The starting design is an 82-residue minibinder that lays its first strand along a strand of its target, endoribonuclease YbeY from Basilea psittacipulmonis, with two helices adding contacts.

Target sequence: MNSSSDQAFSRQKLRAYFGQLWKQIHQILDLDCQGIRIGLCLVDEKEGQAYNQSYRQKNYATNILTFEYGKDEHQVIQTDMILCMPVLRKEAKEQHKTFEQHTVHLLLHGLLHALGFDHLDEEQAQEMESLEVEILNSMGYPNPYE

Starting binder: MEEEVDKALPSLFNGDELDENVVAIPFGLELDEDGEPVEEFVIVARREDGKIKLTVYEEEYEDEEIEEEIEERKARLLELLQ

Predicted complex (target, then binder):
Amino acid sequence: MNSSSDQAFSRQKLRAYFGQLWKQIHQILDLDCQGIRIGLCLVDEKEGQAYNQSYRQKNYATNILTFEYGKDEHQVIQTDMILCMPVLRKEAKEQHKTFEQHTVHLLLHGLLHALGFDHLDEEQAQEMESLEVEILNSMGYPNPYE
Amino acid sequence: MEEEVDKALPSLFNGDELDENVVAIPFGLELDEDGEPVEEFVIVARREDGKIKLTVYEEEYEDEEIEEEIEERKARLLELLQ
């Protein structure tokens, strides 16, 4: 019997999402790396708030925090991401997105941060959002900004 | 590893609330340039008696390089969770 909910991760789903995203990123960008090592930490709202306060000096949980460590000696990019599951589920419901749509977008968002993209001003935000839309559309997902 | 992890950690993977003692579930994944998985592991962090206890699960891989990566991630996780 299938016991998984539509709003849950499995290791197989996470592996597939990251694999497909990374492949699409390579097809659109000319990356100079051998691969990526991803540490994804799933946390509840209490731990997510504690991390956000510790590293962002804010007293609320956020959907994802990304840490960029660059490439190692084998040319493999290193990143850690902290994903607050209750915030993710709440946002998907509020934005009328499926859990999968919202999840895949946020994982892509984290991967682009690991590659050095950012959204600190309007030009950076437009560049990053355009790339996100292009990659998500190539995977059959709608534009998350519409 | 797969059966044991799935049985022990349904709350995060199945949308349930976390077990009150499980505070984090680090999932490690390395992909090659084609998006194919090279390695995977899971660490479960529990708060027991005021301390963080880490249990590591790794898929079909016995490699010193993987052990070093796991130890690095455990150290970073301990700094985060204090």

Binder I25, F27, L29 and L31 make backbone hydrogen bonds with target L42, L40, I38 and I36, while acidic side chains meet target R11, R15 and R37. All structures and outcomes here are computed predictions, not assay measurements. Each step alters the running best, initially this design, and substitutions are carried forward only where stated.

The first step is E39Q+E69L. Binder E39 grazes target R37, and E69 forms a salt bridge with it. The variant's affinity probably stays level with the running best. L69 still lies against the arginine, while Q39 has no lasting contact, suggesting that this charge pair is dispensable.

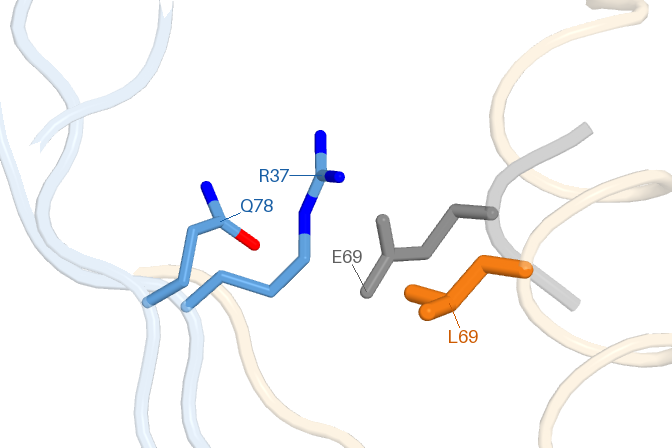
E69L beside target R37 and Q78, with the old side chain gray, the new one orange and target residues blue. Each close-up shows one of several predicted models, with close polar atoms joined by dashes; the text counts only contacts that most of the models share.

F13I+P26Q replaces a phenylalanine touching target F9 and S10 and a strand proline resting on target C41. The resulting complex is likely tighter, and both substitutions are kept. I13 settles among target F9, M85 and F99, Q26 brushes target L40 and C41, and binder R47 gains a salt bridge to target E47. Either a better hydrophobic fit or a strand freed of proline could be responsible.

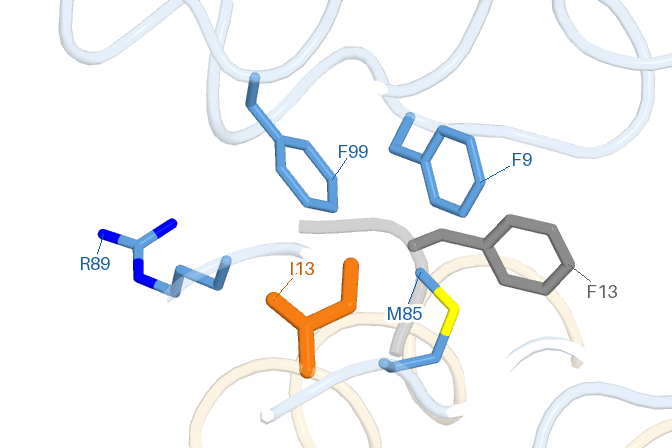
F13I with target F9, M85, R89 and F99, the old binder overlaid on the new pose.

L12F+R73Y alters a leucine lying against target L42 and an arginine paired with target D80. Carrying both, the design is probably a stronger binder, and it becomes the running best. F12 only skims target F9, but Y73 covers target G39 and hydrogen-bonds to D80, and binder Q26 now bonds to the backbone of target L40. Glycine plausibly leaves room for a ring, though neither substitution is tested alone.

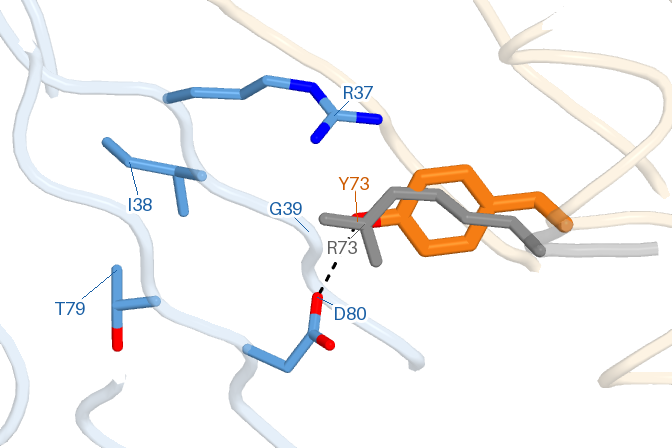
R73Y with target R37, I38, G39, T79 and D80.

In F27Y+L78K, the original phenylalanine sits against target R11, L14, F18 and L40, while the leucine has no regular target partner. The variant is predicted to underperform the running best by a wide margin. It docks differently, Y27 pairing its backbone with target I38 instead of L40. The strand seems to have slipped, but the contacts do not reveal which substitution moves it.

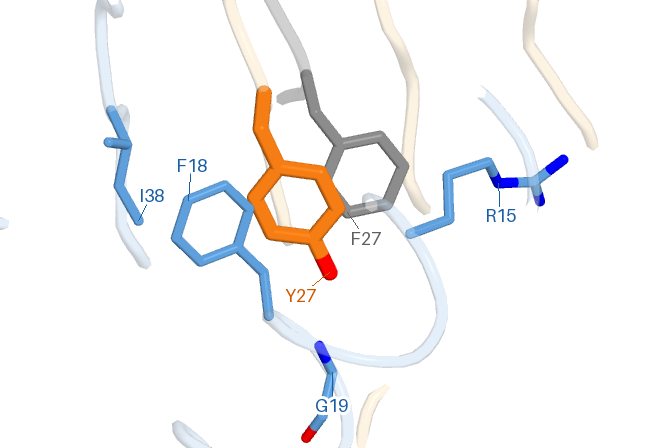
F27Y with target R15, F18, G19 and I38, the old binder overlaid on the new pose.

E60N+R76K changes a glutamate outside the interface and an arginine bridged to target D80. The result is expected to bind about as tightly as the running best. N60 stays uninvolved and K76 preserves the bridge, so either positive side chain appears to serve.

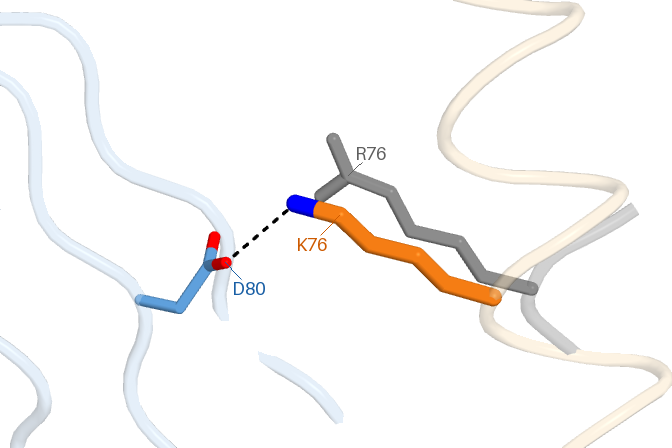
R76K beside target D80.

F27Y+L54F revisits the ring beside target L14, F18 and L40, together with a third-strand leucine away from the interface. The predicted effect on binding is negligible. Y27 retains those three neighbors and hydrogen-bonds to the backbone of target R15, while F54 does not engage the target. Tyrosine can evidently fit, which casts suspicion on L78K, or that particular combination, in the earlier loss.

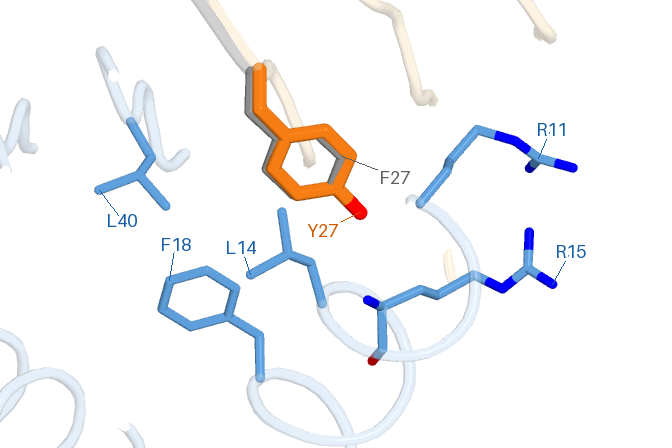
F27Y among target R11, L14, R15, F18 and L40.

With A24L+Q26I, the binder gives up an alanine that grazes target C41, L42 and V43 and a glutamine bonded to the backbone of target L40. Its affinity probably sinks below the running best. Both new side chains touch target C41, and L24 also reaches target V43. The added nonpolar contact may fail to repay the lost hydrogen bond.

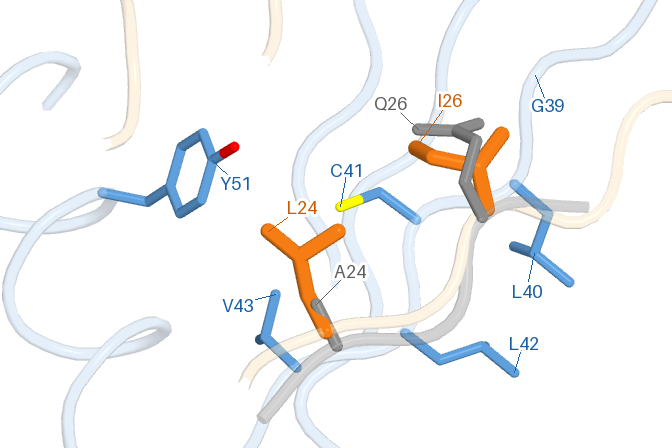
A24L+Q26I with target G39, L40, C41, L42, V43 and Y51.

F12L+N14E acts on the first helix, where F12 lightly meets target F9 and N14 has no settled partner. The complex is likely about as tight as before. L12 contacts target S10, R11, L14 and L42, and E14 remains free. The contacts do not explain why this broader packing brings no gain.

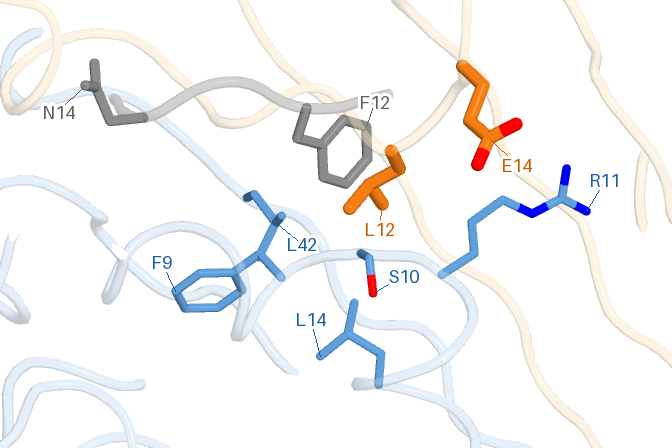
F12L+N14E with target F9, S10, R11, L14 and L42, the old binder overlaid on the new pose.

F27A+L29I removes the ring lying on target R11, L14, F18 and L40 and reshapes a leucine touching target R15 and F18. The design is probably much the same binder as the running best. A27 loses the side-chain packing and I29 meets target R15 and I38, but both keep their backbone hydrogen bonds. Strand pairing may matter more here than bulk.

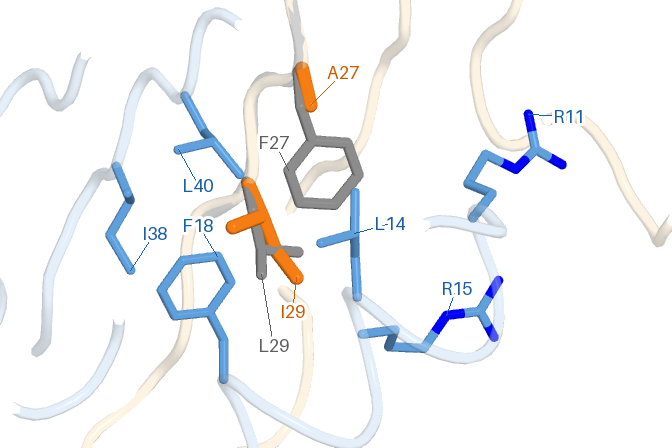
F27A+L29I with target R11, L14, R15, F18, I38 and L40.

E40S+L77R replaces a glutamate bridging target R11 and R15 and a leucine just reaching target C41. The variant is predicted to fall far short of the running best. The binder shifts, S40 scarcely reaches target R15, R77 finds no stable partner, and binder Q26 loses its hydrogen bond. Removing an acid and adding a base may both be unwelcome near an arginine-rich surface.

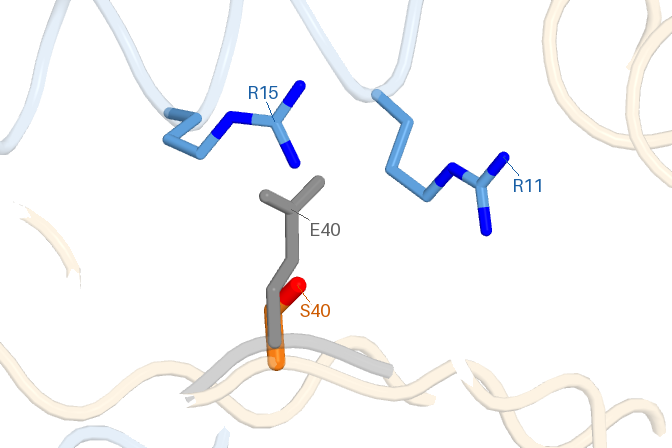
E40S beside target R11 and R15.

D16N+E40W changes the same bridging glutamate and a loop aspartate that makes no lasting target contact. The result is expected to be a looser binder. It adopts another pose, with W40 against target V76 and N16 still unengaged. A bulky, neutral ring probably suits the site between the arginines poorly.

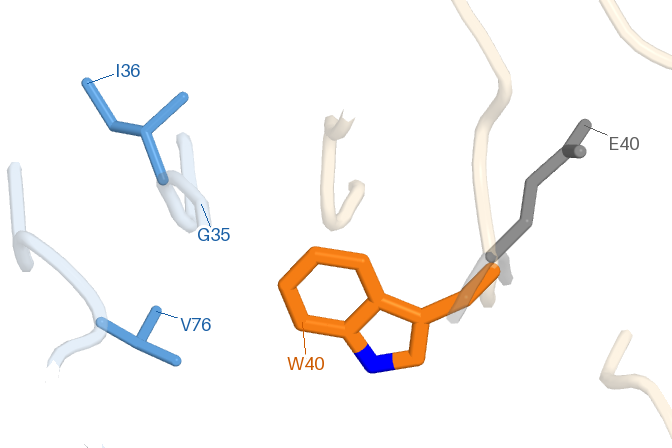
E40W with target G35, I36 and V76, the old binder overlaid on the new pose.

The binder is next changed by I25V+E39V, where I25 pairs with target L42 and E39 brushes target R37. What follows is a large predicted impairment. In the rearranged complex, V25 pairs with target L40 and V39 leans on target R15. The altered strand register may explain the loss, though it cannot be assigned to either substitution.

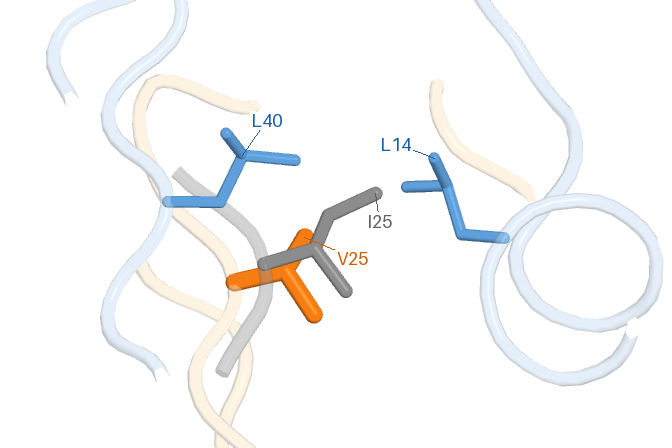
I25V with target L14 and L40, the old binder overlaid on the new pose.

E30P+L80P replaces a strand residue touching target R37 and V76 and a helix residue touching target Y51. Affinity probably drops far below the running best. The binder cannot be placed reliably, so its contacts are unknown. Proline lacks an amide hydrogen and restricts the backbone, and could disturb the strand, the helix or both.

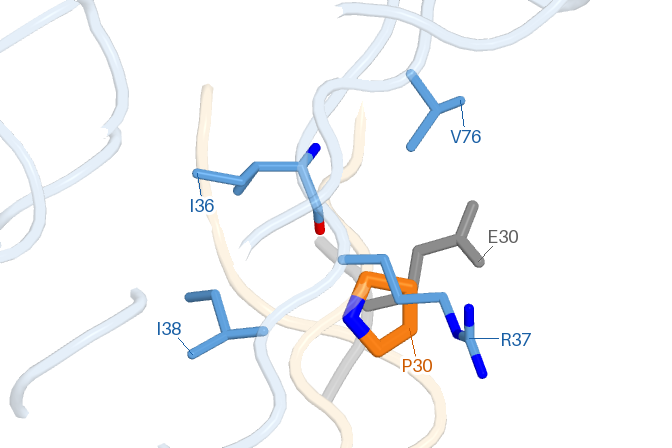
E30P with target I36, R37, I38 and V76, the variant overlaid on the earlier design's pose.

E40D+R47T involves two salt-bridging residues: binder E40 pairs with target R11 and R15, and binder R47 with target E47. The variant is predicted to perform like the running best. The pose shifts, and neither new residue holds a steady contact. These bridges therefore seem expendable here, perhaps because position 40 remains negative.

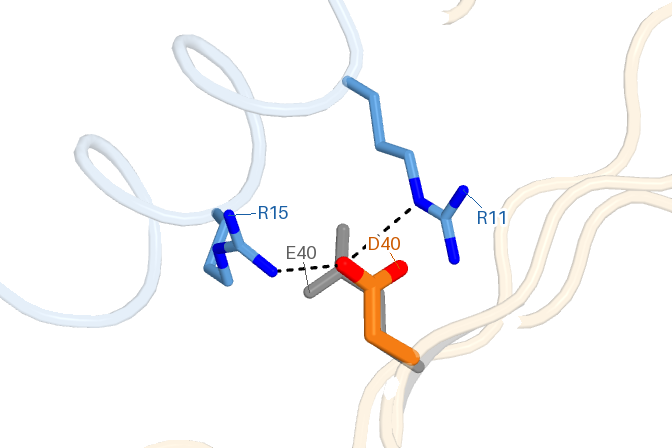
E40D beside target R11 and R15.

In P10A+L54F, neither original residue is in sustained contact with the target. The result is expected to be a tighter binder, and it becomes the running best. A10 just reaches target F9 and F54 stays out of the interface, but binder E2 and D6 gain salt bridges to target R11 as F27 and E59 leave it. Removing proline may let the first helix seat better. L54F brought no gain alongside F27Y, although it could contribute here.

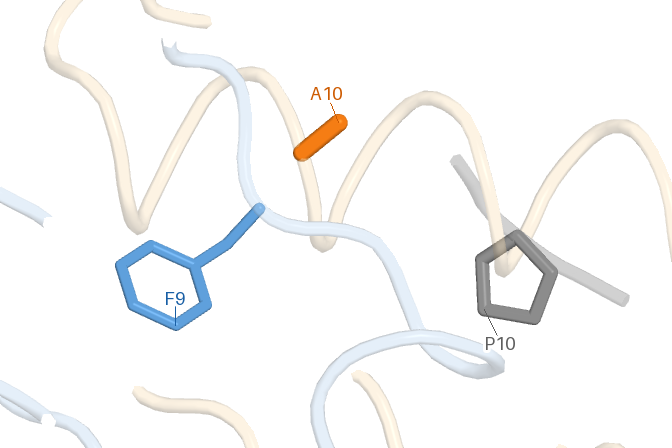
P10A beside target F9, the old binder overlaid on the new pose.

F27E+E40D exchanges the ring on target L14, F18 and L40 and shortens the acid paired with target R11 and R15. The predicted consequence is weaker binding. D40 keeps both bridges, whereas E27 retains only its backbone bond, and binder D6 loses hold of target R11 and Q12. Since alanine at 27 and aspartate at 40 were tolerated in other pairs, charge beside a hydrophobic patch is the likelier cost.

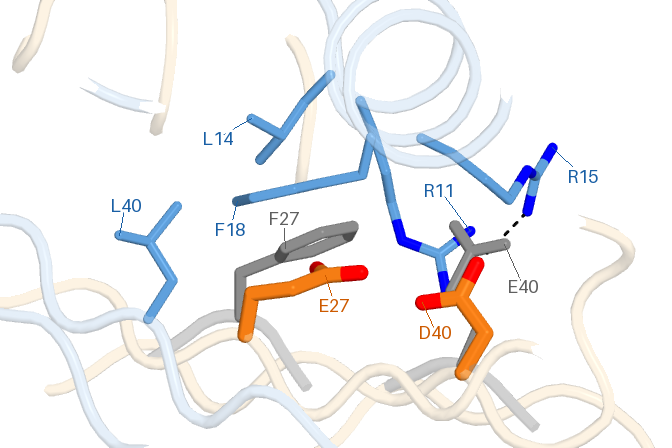
F27E+E40D with target R11, L14, R15, F18 and L40.

The best design overall carries P10A+L12F+F13I+P26Q+L54F+R73Y. It is predicted to bind far better than the start, with a confidently modelled interface.

Final binder: MEEEVDKALASFINGDELDENVVAIQFGLELDEDGEPVEEFVIVARREDGKIKFTVYEEEYEDEEIEEEIEEYKARLLELLQ

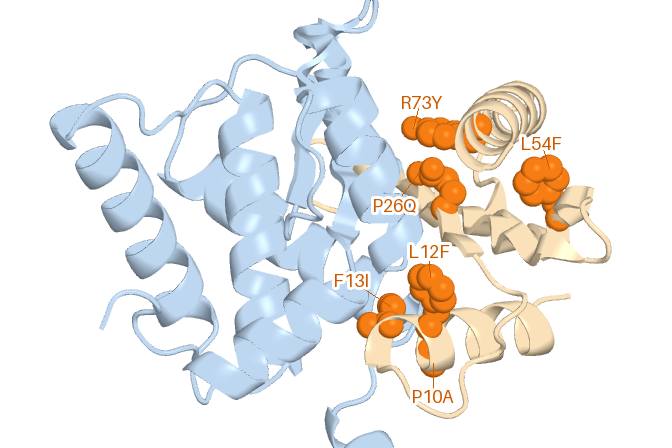
The final complex, with the target pale blue, the binder pale orange and side chains that differ from the start as orange spheres.

The predictions favor a binder whose positions 25, 27, 29 and 31 pair in register with the target strand from L42 to I36. Uncharged side chains suit this face, though position 27 need not be large. The favored combinations supply a hydrogen-bonding glutamine at 26, a branched hydrophobic residue at 13 for target F9 and F99, a tyrosine at 73 for target D80, and alanine in place of proline at 10. Acids at 2, 6 and 40 complement the target's R11 and R15 patch, while 12 accepts leucine or phenylalanine and 76 accepts arginine or lysine. With the caution that every substitution came in a pair, the predictions argue against an acid at 27, a neutral residue at 40, bases at 77 or 78, trading the polar contact at 26 for hydrophobic bulk, valines at 25 and 39 together, and new prolines in the pairing strand or second helix.